The target is a NUDIX hydrolase from Bacteroidales, with this sequence: MDYTYKYPRMLVTVDALVFLNDNSSIYKILLIQRKNNPFQGHFALPGGFVDMNETLNDAAARELLEETGLEGVELNQLYVFDEPNRDPRDRNICVAFYGFTSPENSKIRGGDDAEYAEWINLNELPLLAFDHSEIIRFARNKLGI

Our 63-residue minibinder starts as: REFTREEYKKYAEGRSTDFLKDFVKQFEKYKKSKDYSKGSPSFKNYEGLYNIYLEVLEERKNQ

A model of the two together, with the target as the first chain:
Amino acid sequence: MDYTYKYPRMLVTVDALVFLNDNSSIYKILLIQRKNNPFQGHFALPGGFVDMNETLNDAAARELLEETGLEGVELNQLYVFDEPNRDPRDRNICVAFYGFTSPENSKIRGGDDAEYAEWINLNELPLLAFDHSEIIRFARNKLGI
Amino acid sequence: REFTREEYKKYAEGRSTDFLKDFVKQFEKYKKSKDYSKGSPSFKNYEGLYNIYLEVLEERKNQ
């Protein structure tokens, strides 16, 4: 189904920053490797476009489950990242969410699925797609982690 | 679909100098850490962006 708008519309995505603390001094964050362009093969936050019939929070939980298999994490809104040129595809506003989980709820899909998911040491982050390194830096500062 | 070098360069031209410098710094650190194989598809993709970002940064210095 195609939509036509009288005025220009921005796209809306969500990203989920899920942090794991297992009583060590170092948090881990859940990342995926992108299957599609742009930035194919780069690590990125789990996330995606918001569907017409869901809330932003539901979209974040849905994308997290679809891309990583992880569920049961309370997701809270972190911030809105709205730089006009942050996405090479289109004008894309990202509403970022964050949550904390524990080793008891940290089971994720293996690397054989369409999206590869991995817990990454927060102090040893790989290069990330888009502005996701900046988003993680923002979250660390705001949350004191 | 594939994004062309020109599309990635246009993206880079729209980003701040600080953003580009930060990515360049991160890649140089990543290259030294040997976290990825230099021959892997992921490394080649990151290196491609690194080269584009350096090009844009150099062009800005010559303005």

The site is mostly loops, including the target's N37 to Q40, N85 to R89 and L125 to D131, bordered by G41 and H42 on a strand and E134 and R137 on a helix. Every structure and binding effect here is computed, not measured. Each candidate adds mutations to the best design so far, and only predicted improvements carry forward.

We begin in the binder's second helix, where D22 forms a salt bridge with target R137 and F23 rests against target L127. Is D22A+F23Y harmful or helpful? Very helpful, the prediction says, and both mutations carry forward. A22 gives up the bridge, while Y23 keeps L127 and adds packing and a hydrogen bond with target H42. The new hydroxyl plausibly anchors the ring, though we cannot separate the two mutations.

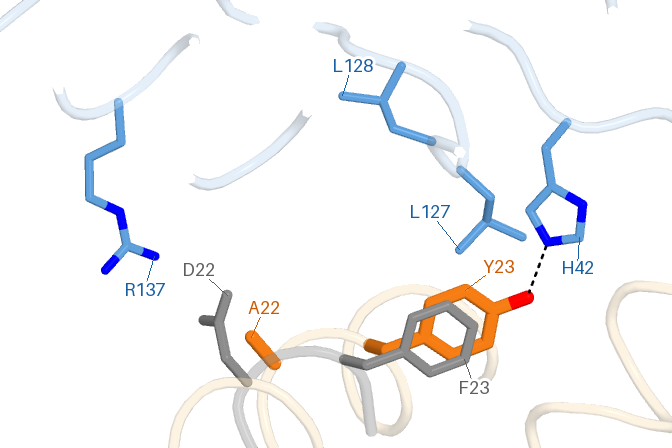
F23Y+D22A, with old side chains in gray, new ones in orange, and target H42, L127 and R137 in blue. Only one of the repeated predictions is pictured each time, with dashes for its possible hydrogen bonds; the text goes by what most predictions agree on, which may be fewer bonds.

Binder Y8, in the first helix, lies against target P38 and F39 and hydrogen-bonds to the F39 backbone; binder F27 grazes target L127. What verdict describes the predicted binding effect of Y8L+F27I? Decline, and a large one. No reliable bound structure emerges. Leucine has neither ring nor hydroxyl, so losing Y8 is the likelier cause.

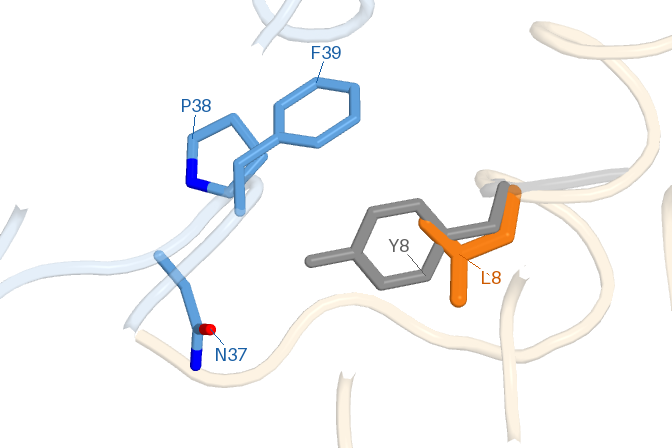
Y8L beside target N37, P38 and F39.

Binder Y11 sits against target F39, R86 and P88 and hydrogen-bonds to the F130 backbone, while binder A22 and K25 make no lasting contact. Does Y11F+A22E+K25A outperform the best design so far? Yes, it is predicted to, so we adopt all three. F11 trades the hydrogen bond for packing against F130, E22 restores the bridge to target R137, and A25 stays free. Either a better nonpolar fit or the recovered charge pair could explain the gain.

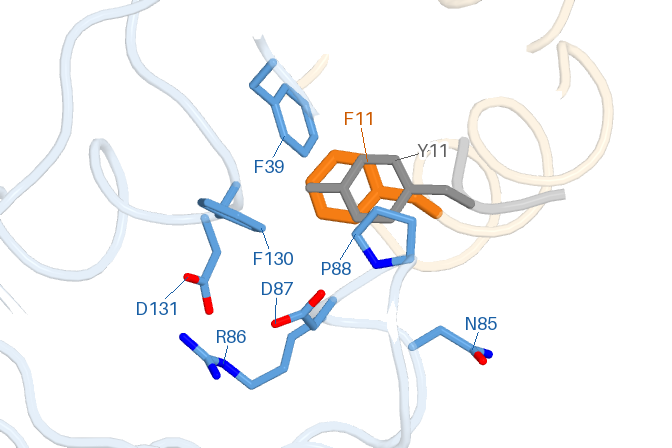
Y11F among target F39, R86, P88 and F130.

Binder Q26 hydrogen-bonds to the target backbone at L125 and P126. Y46, in the binder's third helix, does so at target G41 and leans on H42, and both touch target L127. Would Q26F+Y46T bind any differently? Yes, far more weakly by prediction, with no dependable placement. A rigid ring may fit poorly at 26, or threonine may be too short at 46.

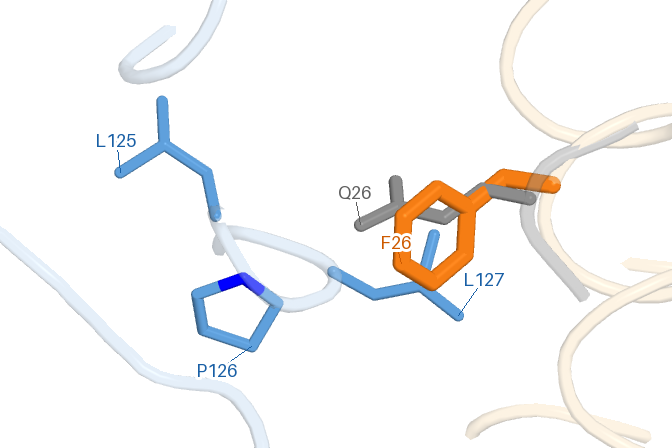
Q26F beside target L125, P126 and L127.

Binder Y23 and Y46 both contact target H42 and L127, while binder N45 hydrogen-bonds to target Q40. How would Y23H+N45T+Y46G change engagement? It weakens the modelled engagement. H23 bonds to target S133 instead, T45 keeps a bond to the Q40 backbone and meets target F39 and H42, and G46 bonds to H42 through its own backbone. These contacts probably cannot replace the packing of two tyrosines.

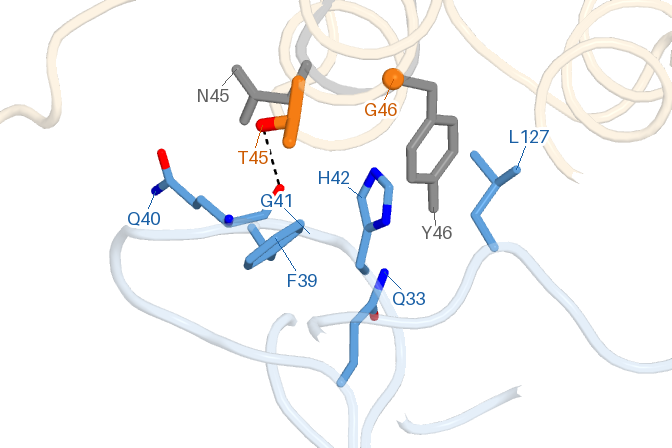
N45T+Y46G near target F39, Q40, H42 and L127.

Binder F11 nestles among target F39, R86, P88 and F130, Q26 holds the target's L125 loop, and binder S42 brushes target Q33 and G41. Do we keep or toss F11Y+Q26K+S42R? Toss; predicted binding worsens. Y11 regains its bond to F130, K26 bonds to L125 but no longer to P126, and binder R42 lies against G41. Burying a hydroxyl or added positive charge may cost more than these contacts repay.

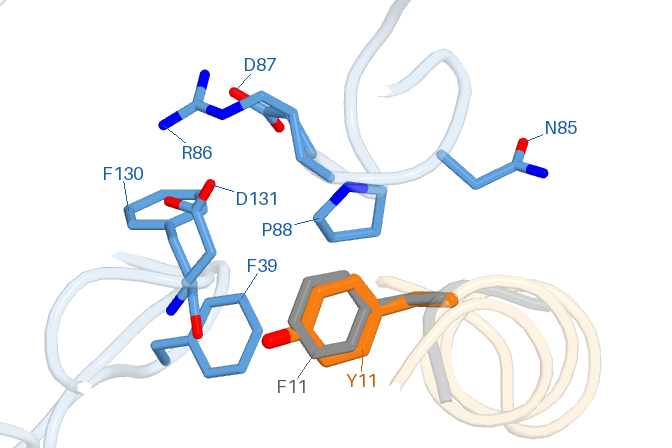
F11Y among target F39, R86, P88 and F130.

In the binder's loops, F3 touches target N37, P38, P88 and R89, and R15 touches target R86. Binder E22 pairs with target R137. Is F3T+R15Y+E22N harmful or helpful? Very harmful, by prediction, and no trustworthy arrangement is found. Removing both a salt bridge and a ring that spans two target loops is a plausible cause, though Y15 may contribute.

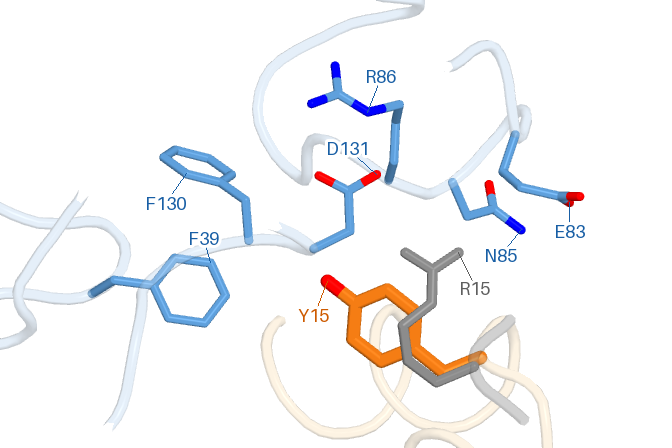
R15Y near target N85, R86 and D131.

Return to binder F11, beside target F39 and F130, and Y23, hydrogen-bonded to target H42; binder T17 has no steady partner. What is F11W+T17D+Y23F expected to bring for binding? Decline. W11 bonds to the target backbone at N85 and R86, but binder K10 and R15 lose contact there. F23 packs without the hydrogen bond, and D17 remains free. The larger ring may disturb its neighbours, and the hydroxyl at 23 may be missed.

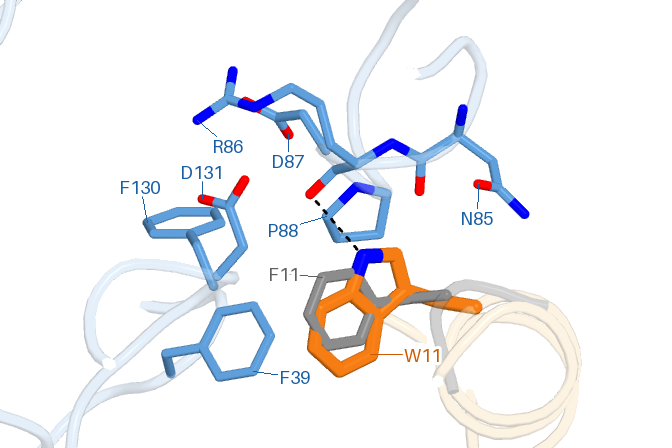
F11W among target F39, N85, R86 and F130.

Binder E2 has no lasting contact, F3 lies between the target loops bearing P38 and P88, and binder S42 skims target Q33 and G41. Does E2D+F3W+S42T outperform the best design so far? Yes, computed binding improves, and all three carry forward. D2 takes over the contact with target N37, W3 extends to target F39 and F130, and T42 hydrogen-bonds to target Q40. Tryptophan's reach across three loops is an appealing explanation, although the other mutations may share the credit.

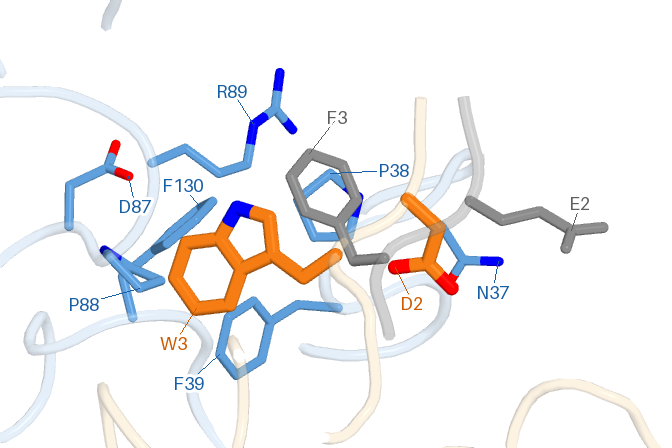
F3W+E2D near target N37, P38, F39, P88 and F130.

Binder R1 lies against target R89 and bonds to it through its own backbone, Q26 bonds to target L125 and P126, and binder L49 touches target F39. Would R1G+Q26L+L49V bind any differently? No, essentially no differently in the prediction, so we leave it. G1 keeps the backbone bond and V49 keeps F39. L26 packs against target P126 and L127, and binder F27 settles onto L127, perhaps offsetting the lost hydrogen bonds.

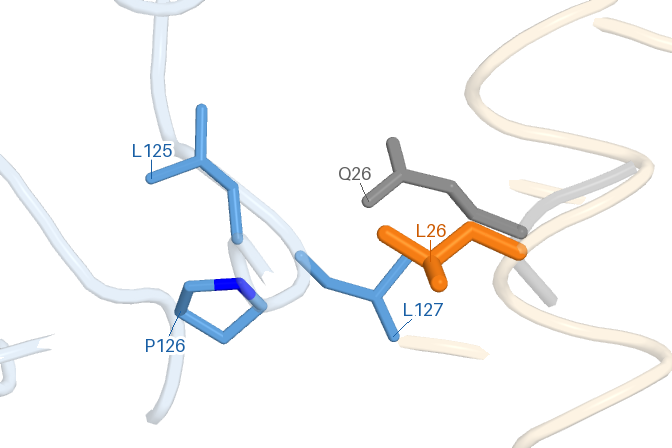
Q26L beside target L125, P126 and L127.

Binder R5, in the first helix, has no steady partner, while Q26 still has its two bonds to the target backbone. How would R5Y+Q26L change engagement? It leaves predicted engagement about the same. Y5 finds no partner either, and binder L26 and F27 again cover target L127. Nonpolar packing seems a fair exchange for glutamine's bonds.

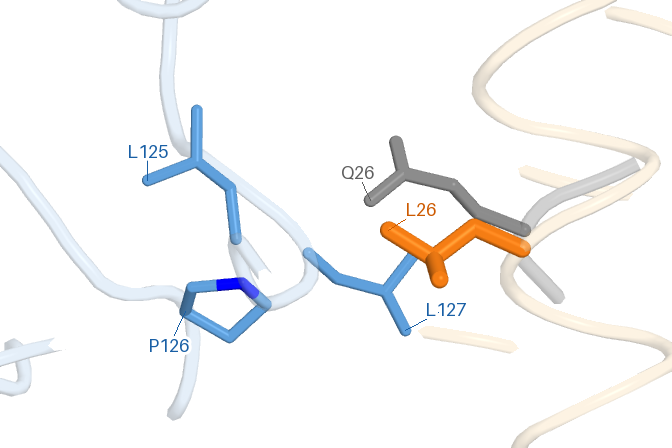
Q26L with the target loop from L125 to L127.

Binder F19 rests on target D131 and E134, Q26 holds the target's L125 loop, and binder P41 grazes target Q40. Keep or toss F19A+Q26L+P41V? Either, since predicted binding hardly moves; we stay with the best design so far. A19 retains E134, L26 touches target L127, and V41 still only grazes Q40. The ring at 19 appears dispensable here, perhaps because binder R15 and S16 add contacts with D131 and E134.

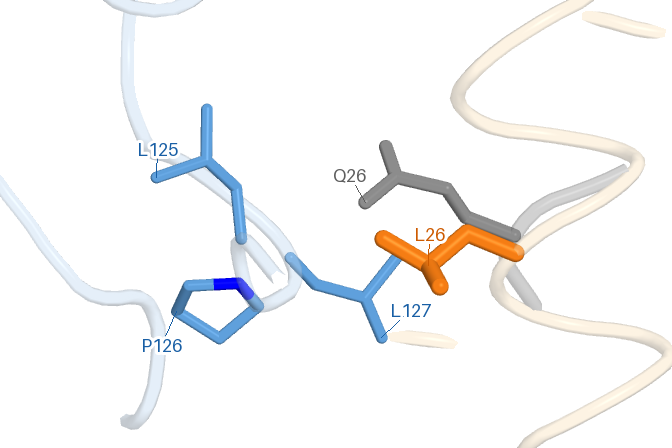
Q26L alongside target L125, P126 and L127.

Binder E7 touches target P88 and R89, while Q26 and Y46 each bond to the target backbone and flank its L127. Is E7Q+Q26W+Y46G harmful or helpful? Markedly harmful, as modelled. Q7 keeps only P88, W26 scarcely reaches target P126 and L127, and G46 scarcely reaches target H42. Removing the tyrosine probably leaves a gap, and extra bulk at 26 brings no compensating contact.

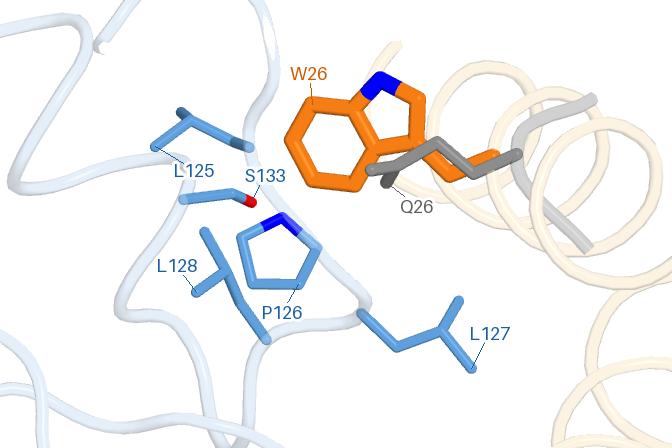
Q26W near target L125, P126, L127 and S133.

Binder Q26 bonds to target L125 and P126, binder K31 has no stable contact, and binder L49 meets target F39. What effect is predicted for Q26L+K31R+L49V? None, essentially. R31 stays free, V49 still reaches F39, and binder L26 and F27 pack against target L127. A smaller nonpolar side chain apparently suffices at 49.

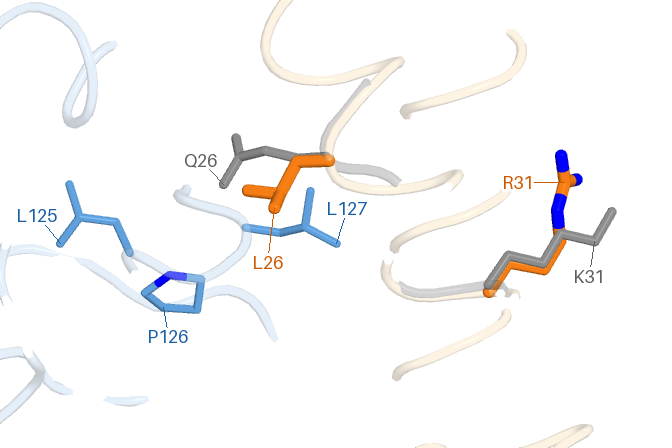
Q26L+K31R with target L125, P126 and L127.

Binder D2 touches target N37, Y8 holds target P38 and F39, and F27 brushes target L127. Does D2W+Y8I+F27H outperform the best design so far? No, it is predicted to underperform badly. W2 spreads over N37, P38 and F39, and H27 still brushes L127, but I8 loses steady contact and binder F11 loses F39. A ring nearby seemingly cannot stand in for Y8, though both candidates lacking Y8 also alter F27.

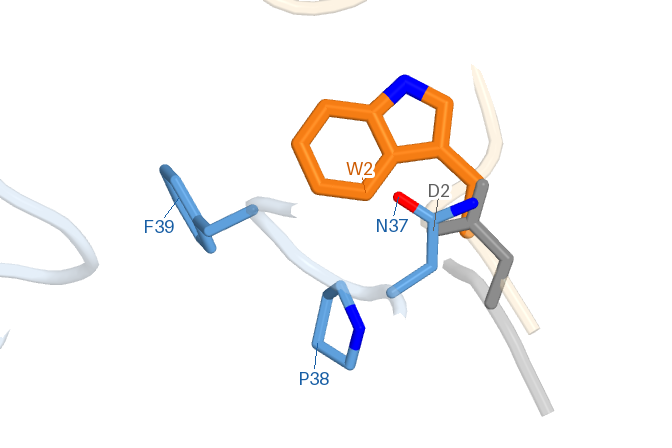
D2W beside target N37, P38 and F39.

Binder R15 now bonds to the target's N85 backbone and forms salt bridges with its D131 and E134, where binder F19 also rests. Y23 holds target H42 and L127. Would R15I+F19I+Y23R bind any differently? Yes, far more weakly in the model. The binder shifts: I15 has no steady contact, I19 keeps only E134, and R23 turns to target F130 and E134. Moving the positive charge from 15 to 23 likely sacrifices two anchors at once.

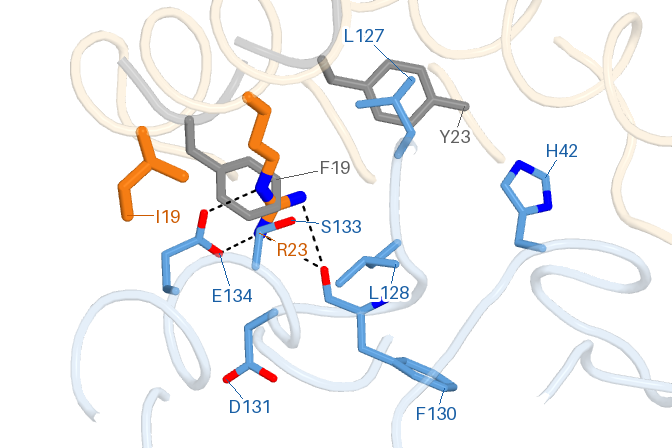
Y23R+F19I near target H42, L127, F130 and E134.

Binder F19 lies on target D131 and E134, while binder F27 and P41 lightly touch target L127 and Q40, respectively. How would F19L+F27Y+P41Y change engagement? It weakens predicted engagement. L19 keeps only E134, Y27 remains marginal, and Y41 packs against target N37 and Q40, hydrogen-bonding to N37. Since alanine at 19 is tolerated in an earlier candidate, these contacts do not readily explain the decline.

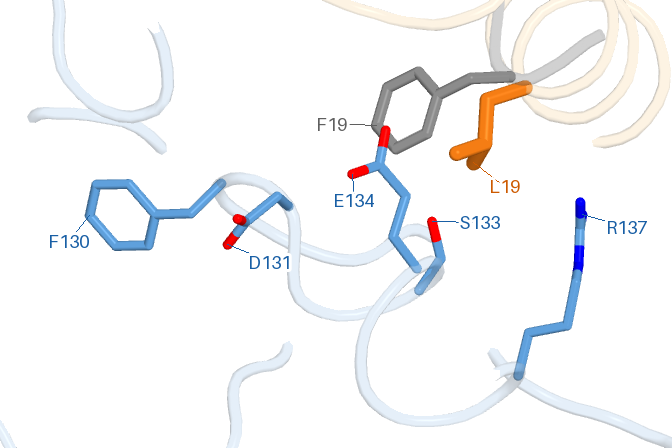
F19L near target D131, E134 and R137.

The best design overall differs from the start by E2D+F3W+Y11F+D22E+F23Y+K25A+S42T. It has a confidently modelled interface and is predicted to bind far better than the starting design: RDWTREEYKKFAEGRSTDFLKEYVAQFEKYKKSKDYSKGSPTFKNYEGLYNIYLEVLEERKNQ

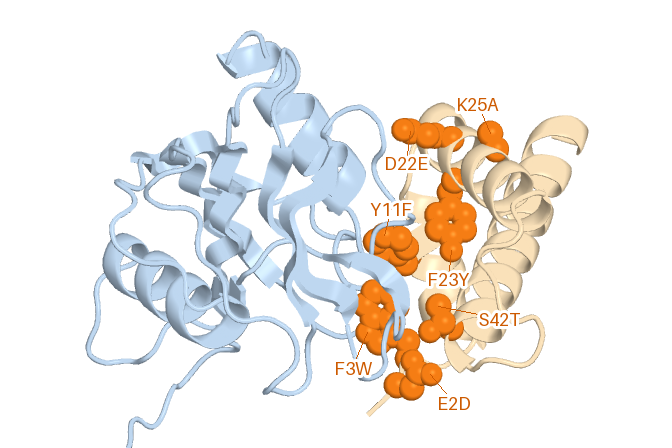
The whole final complex, with the target pale blue, the binder pale orange, and side chains that differ from the start as orange spheres.

So what does this target want? The predictions favor aromatic side chains against its P38, F39, P88 and F130: tryptophan at binder position 3, tyrosine at 8 and phenylalanine at 11. Around target H42 and L127, they favor tyrosines at binder positions 23 and 46, which both pack and hydrogen-bond. They also favor complementary charges, with binder R15 facing target D131 and E134, and binder E22 facing target R137. There is latitude for glutamine or leucine at 26, leucine or valine at 49, and perhaps alanine at 19.

Because the mutations come in groups, each preference is an inference. With that caution, the predictions argue against replacing the binder's tyrosines at 8, 23 or 46, shrinking position 3, enlarging F11, removing the charge at 15, or putting a bulky aromatic ring at 26.